User: The target is a DUF4404 family protein from Gammaproteobacteria.

Target sequence: MANEELLAHIERVRTELVAAKNISPEDRDLVGILMTDIVAHLTEEESDEQARGNLSDRLRKQVTNLEVDHPKLAGAFERMINMLASLGI

Starting minibinder: SERKLRRVLKQLRREQEKVLKEILERSANAEEAHAAYKEFEKYLLEYAREQAGDDEEMFDRFEIVIALLDLPAEFMINMYFEEKAAAQ

Predicted starting complex, target first:
């Protein structure tokens, strides 16, 4: 149930990423950093809780910046990030 | 079990980074790289099943991380070959 919902959000991000056209070099860098930060969050061993909070804030700021030119892609990332947080992943 | 989960997740990421680099170096084009990565993904899922055994919750976590690793891999493959084509 919850895992199926998360996988669906991940697939939505993939679909929007493929569909996005004319991604500027700046937004390509944003997407790369965003994905790297998400993977690092899920696979890194212990960091202090302040480092985790800072990562969450950084992810949401990056989504906000991406939303300017790519609102559907940013929305997909936001929903995926929210689901990860709600599952404690 | 929590320690095992984190250890395997770290291994999945490390293997993905290593193999993606090799795929980009070996592949002539994006289509070939995507096909090679798809075969690697099958290997990751088999490895994840082996590590989880009959612990379905652990396997589900591995599946999630593998799906998340696919995003940067597909993105990197496309960018790499776009840049290579543009550099002619």
């Amino acid at each position: 149930m919850a895992n199926e919902e998360l996988l669906a959000h991940i697939e939505r991000v993939r679909t929007e990423l493929v569909a996005a056209k004319n991604i500027s070099p700046e937004d390509r860098d944003l997407v790369g950093i965003l994905m790297t930060d998400i993977v690092a969050h899920l696979t890194e061993e212990e960091s202090d809780e302040q480092a985790r909070g800072n990562l969450s804030d950084r992810l949401r700021k990056q989504v906000t910046n991406l939303e300017v030119d790519h609102p559907k892609l940013a929305g997909a990332f936001e929903r995926m990030i929210n689901m990860l947080a709600s599952l404690g992943i | 079990s929590e320690r095992k989960l984190r250890r395997v997740l770290k291994q999945l990421r490390r293997e993905q980074e290593k193999v993606l680099k090799e795929i980009l170096e070996r592949s002539a084009n994006a289509e070939e790289a995507h096909a090679a990565y798809k075969e690697f993904e099958k290997y990751l899922l088999e490895y994840a099943r082996e590590q989880a055994g009959d612990d379905e919750e652990m396997f589900d976590r591995f599946e999630i991380v593998i799906a998340l690793l696919d995003l940067p891999a597909e993105f990197m493959i496309n960018m790499y070959f776009e840049e290579k084509a543009a550099a002619q």

All structures and binding outcomes here are computational predictions, and none has been measured.

The first design combines I64A and L71F. Binder I64 touches target N3 and L6, while L71 sits against target I10, V13, R14 and M80. What happens?

Expert: It comes out far behind in the prediction, and the starting design remains the running best. No reliable bound arrangement emerges, so there are no new contacts to inspect, and this pair alone cannot show which edit is responsible.

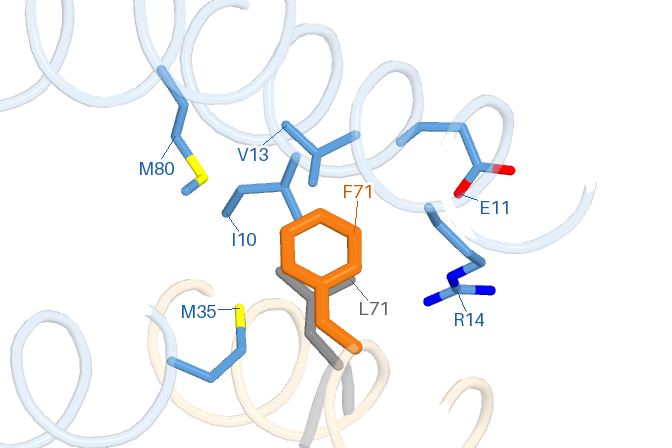
L71F near target I10, V13, R14 and M80, with the old side chain gray, the new one orange and target residues blue. Only one of the repeated predictions is pictured each time, with dashes for its possible hydrogen bonds; the description keeps to bonds found in a majority of the models.

User: What about I64S, putting a small polar residue beside target N3 and L6?

Expert: The prediction is essentially unchanged, so I64 stays. Serine only grazes target N3, L6 and I10, and binder D60, A67 and E74 lose interactions. Those contacts do not explain the tie.

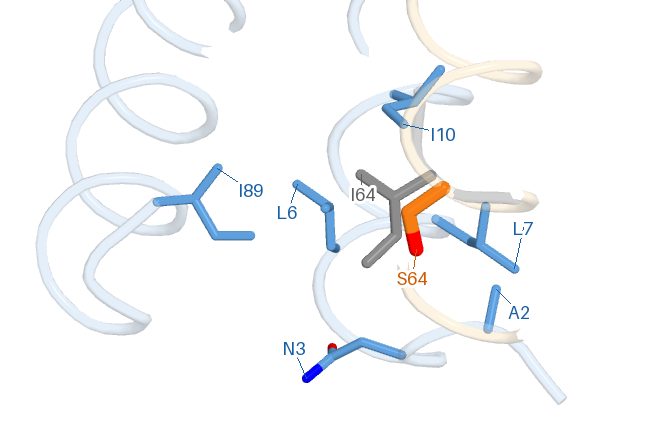
I64S with target N3, L6 and I10.

User: Next come I64M, at that same spot, and E74D, where the binder's glutamate rests against target R14.

Expert: The design draws level with the running best, and neither edit is kept. Methionine adds target A2 and I89 to its neighbors, while the shorter aspartate hardly reaches R14. Position 64 appears tolerant.

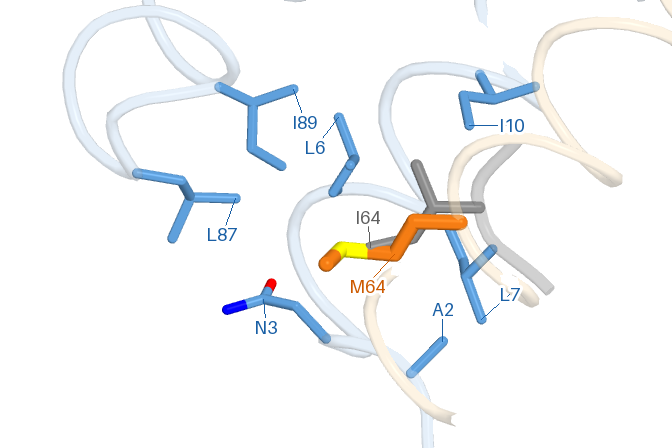
I64M with target A2, N3, L6 and I89.

User: And D60Y with L71M? Binder D60 hydrogen-bonds to target N3, and L71 meets target I10, V13, R14 and M80.

Expert: The modelled interface deteriorates. Tyrosine bonds to the backbone of target N3 and touches L7, and methionine keeps leucine's partners. Binder I64 loses target N3, and binder E74 loses target R14. Either edit could be disturbing the fit.

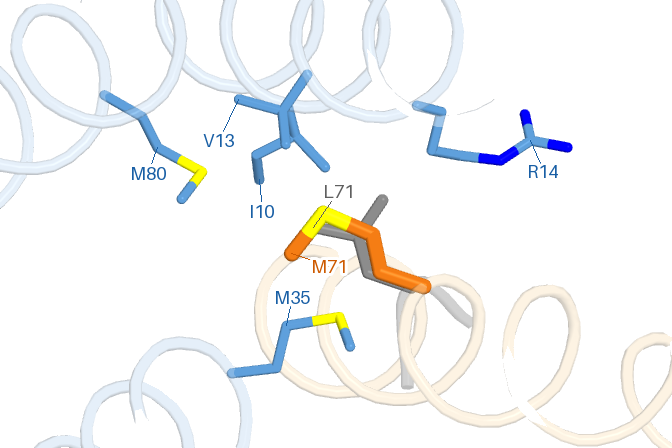
L71M with target I10, V13, R14 and M80.

User: L9V shortens a residue in the binder's first helix that touches target T43. Does that matter?

Expert: The prediction hardly moves, and L9 stays. Valine still reaches T43, apparently enough here, although binder R6 and R13 lose polar links to target L42 and E44.

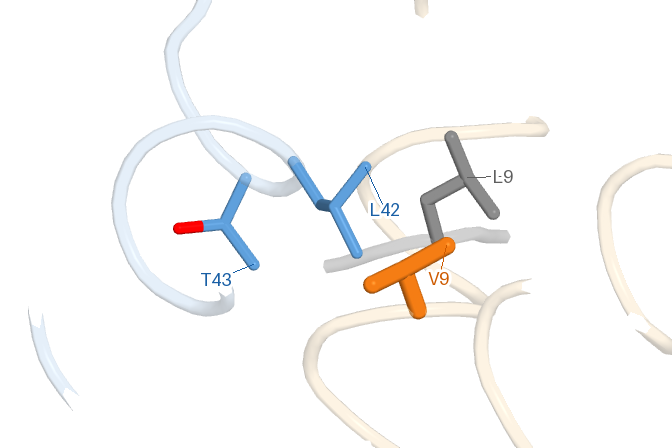
L9V beside target L42 and T43.

User: How does F75I fare? The ring, on the binder's third helix, lies against target L17, R28, V31 and M35.

Expert: It is predicted to impair binding. Isoleucine holds the other partners but loses M35, which binder L68 and L71 now touch. A short, branched side chain probably spans this patch less well than a flat ring.

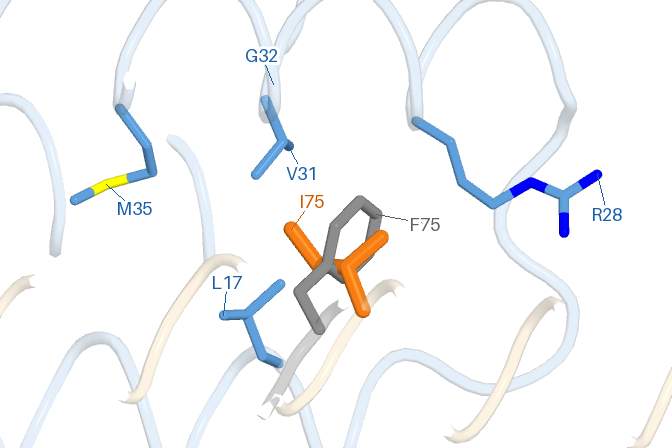
F75I with target L17, R28, V31 and M35.

User: Now R13F with D60I. Binder R13 touches target V39, hydrogen-bonds to T43 and forms a salt bridge with E44; binder D60 bonds to target N3.

Expert: This is a predicted loss. Phenylalanine retains only V39, and isoleucine touches N3 without a hydrogen bond. Removing polar partners plausibly accounts for it, though the two edits cannot be separated.

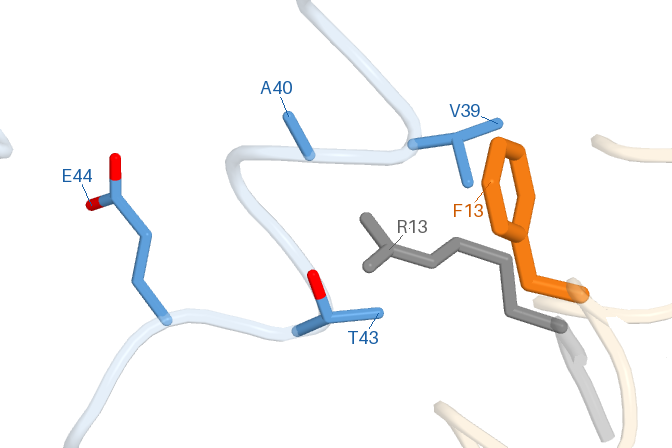
R13F with target V39, T43 and E44.

User: What of A67G and E82A? Binder A67 contacts target I10, and E82 pairs with target R28.

Expert: Together they come out behind in the prediction. Glycine scarcely meets I10, alanine has no lasting target contact, and the bridge from binder R13 to target E44 also goes. The cost might lie in lost packing, lost charge pairing or glycine loosening the helix.

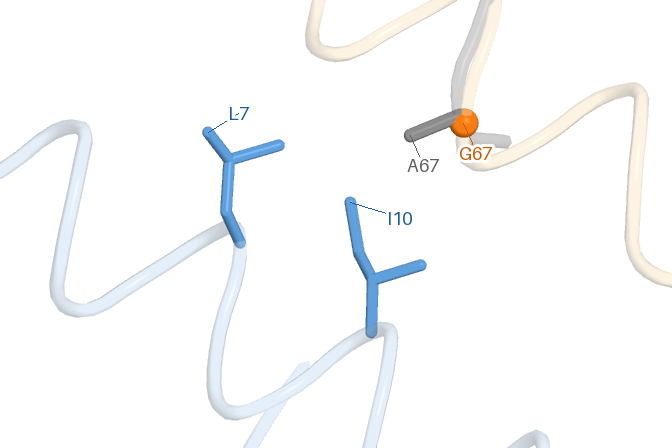
A67G near target L7 and I10.

User: L68W enlarges a binder residue nestled among target I10, L42 and M80. What follows?

Expert: The modelled interface gets worse. Tryptophan additionally reaches target I38, V39 and F77, but binder R6 loses its bond to target L42, and binder A67 leaves target I10. The rigid bulk may push neighboring parts out of place.

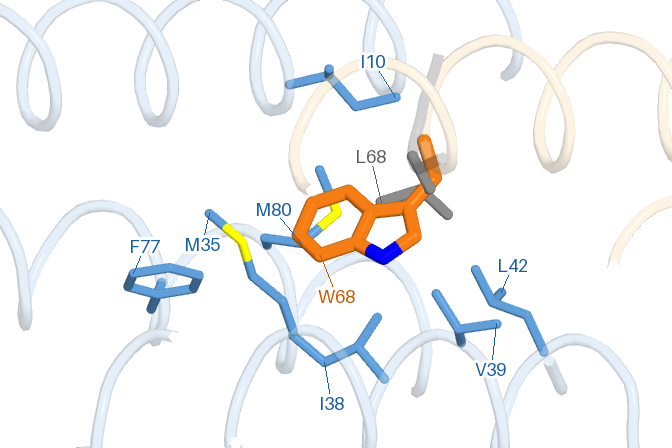
L68W among target I10, I38, V39, L42, F77 and M80.

User: And E74D by itself, next to target R14?

Expert: There is no real predicted change, so E74 stays. Aspartate touches R14 and forms a salt bridge this time, suggesting that either acidic residue serves.

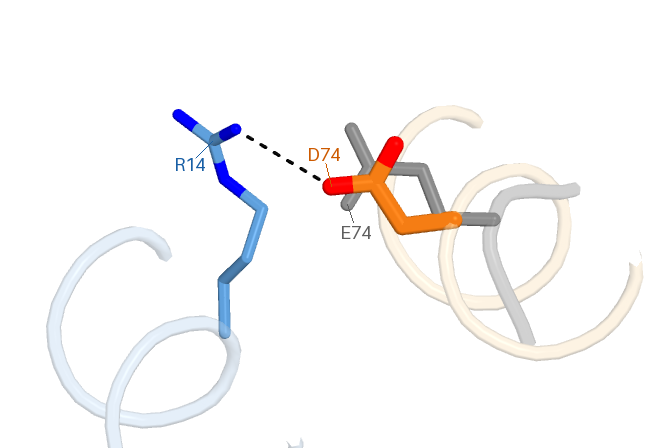
E74D beside target R14.

User: What does L71F do alone, in leucine's place against target I10, V13, R14 and M80?

Expert: It brings a large predicted loss, again with no trustworthy bound structure. This edit is therefore enough to reproduce the first design's setback. A broad, stiff ring probably cannot fit where leucine does.

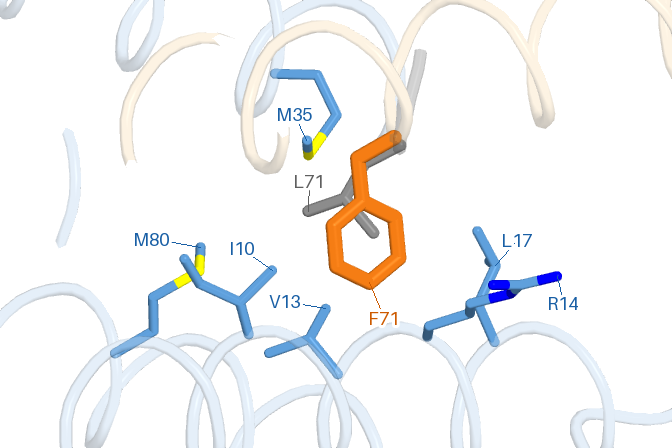
L71F with target I10, V13, R14, L17, M35 and M80.

User: E63M replaces a binder glutamate that only brushes target L7. Any effect?

Expert: The modelled interface holds steady, and the edit is dropped. Methionine is just as marginal against L7, so it probably buries little extra surface. The starting design is still the running best.

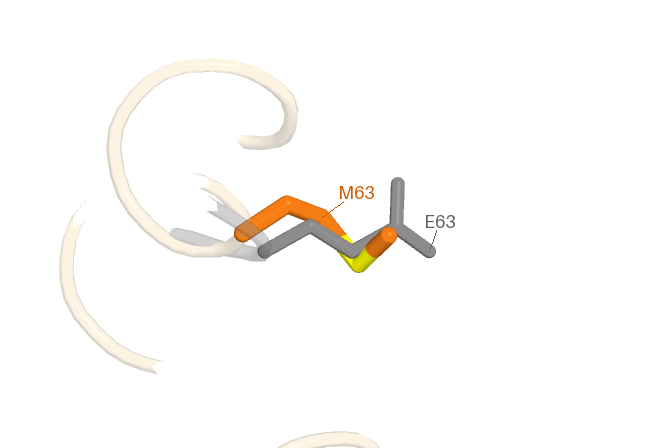
E63M, with no target residue close enough to be drawn.

User: How about A67F, where the binder's alanine touches target I10?

Expert: It comes out ahead in the prediction and becomes the running best. Phenylalanine contacts both target L7 and I10, and binder D70 gains a salt bridge with target R14. The ring likely covers hydrophobic surface that alanine leaves open.

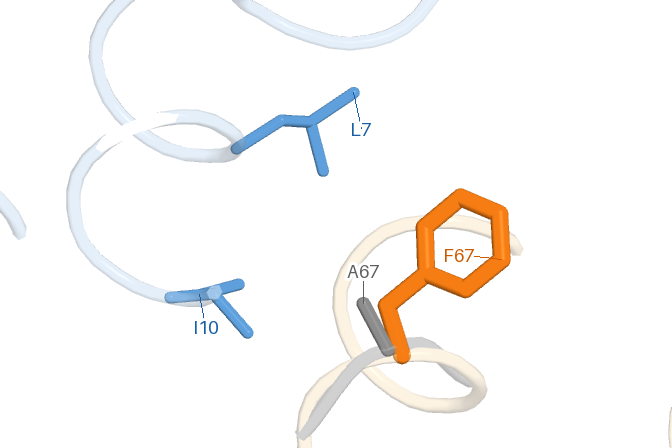
A67F with target L7 and I10.

User: On that background, L68M changes the leucine facing target I10, L42 and M80.

Expert: The modelled interface improves, and M68 joins F67 in the running best. Methionine keeps those partners and adds target I38. Its slender, flexible chain can probably follow a recess that tryptophan fits poorly.

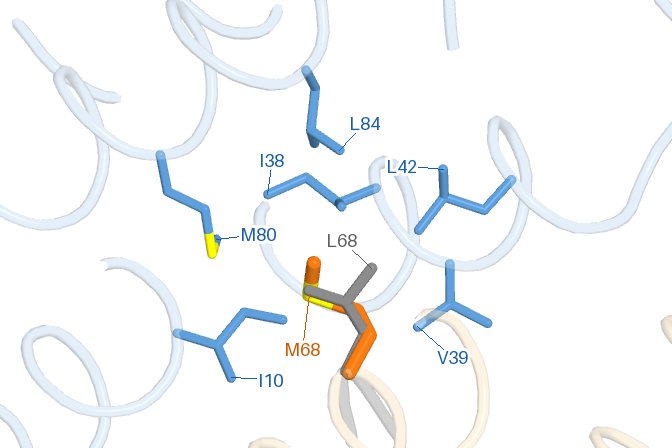
L68M among target I10, I38, L42 and M80.

User: Then D70S, at the binder aspartate now paired with target R14?

Expert: The edit is predicted to impair binding, so D70 stays. Serine makes only glancing contact with R14, and a new bond from binder R61 to the backbone of target L42 does not compensate. The negative charge seems useful here.

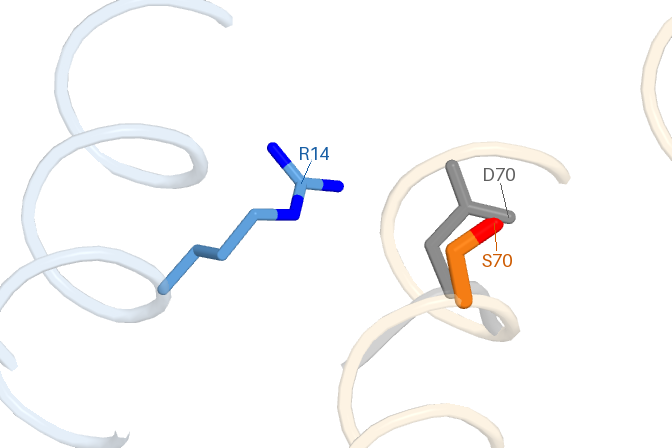
D70S beside target R14.

User: What about P72L with F75H? In the running best, binder P72 touches target M35, and F75 touches target L17, V31 and M35.

Expert: The pair gives a predicted gain, and both edits are kept. Leucine still meets M35. Histidine preserves the ring's contacts, adds target R28 and hydrogen-bonds to its backbone. Elsewhere, binder M68 gains target V39, and binder L71 trades target I10 for M35. Replacing proline may regularize the helix, while histidine combines a flat ring with polarity, but neither edit is tested alone.

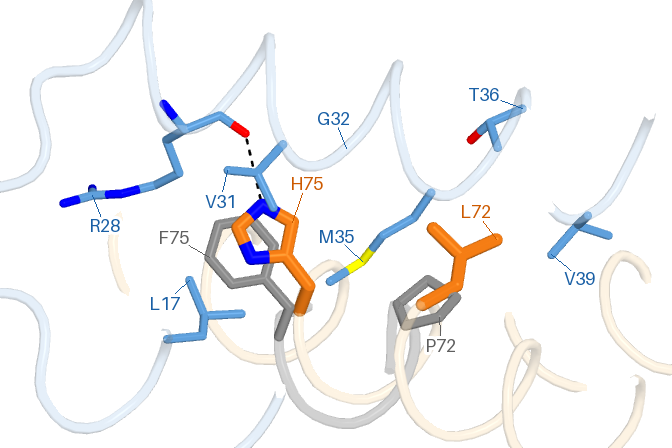
F75H and P72L with target L17, R28, V31 and M35.

User: Which design is best overall?

Expert: That last one, carrying A67F, L68M, P72L and F75H. It comes out far ahead of the start in the prediction, with a confidently modelled interface.

Final sequence: SERKLRRVLKQLRREQEKVLKEILERSANAEEAHAAYKEFEKYLLEYAREQAGDDEEMFDRFEIVIFMLDLLAEHMINMYFEEKAAAQ

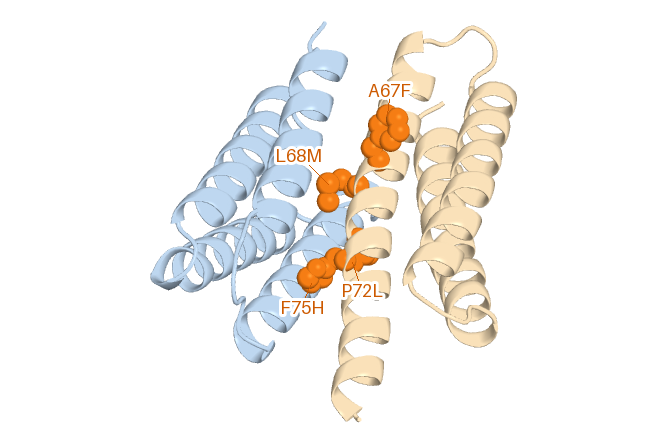
The final complex, with the target pale blue, the binder pale orange and changed side chains as orange spheres.

User: So what does this target want from a binder?

Expert: The predictions favor a hydrophobic face on the binder's third helix, with each side chain shaped to its site. That means an aromatic ring at 67 over target L7, flexible methionine at 68 among target I38, V39, L42 and M80, and leucine at 71 against target V13 and R14. Leucine at 72 and histidine at 75 are favored as a pair, covering target M35 and reaching the backbone of R28.

Around that face, they favor acidic residues near target R14: either kind at 74, and aspartate at 70, although its bridge is absent from the final model. Binder R13, D60 and E82 supply polar partners for target E44, N3 and R28, but the evidence for keeping them comes only from paired edits. Binder positions 9, 63 and 64 tolerate the substitutions tried.

The predictions argue most strongly against phenylalanine at 71, and also against tryptophan at 68, isoleucine at 75 and serine at 70. Extra bulk appears to pay only where the target has room for it.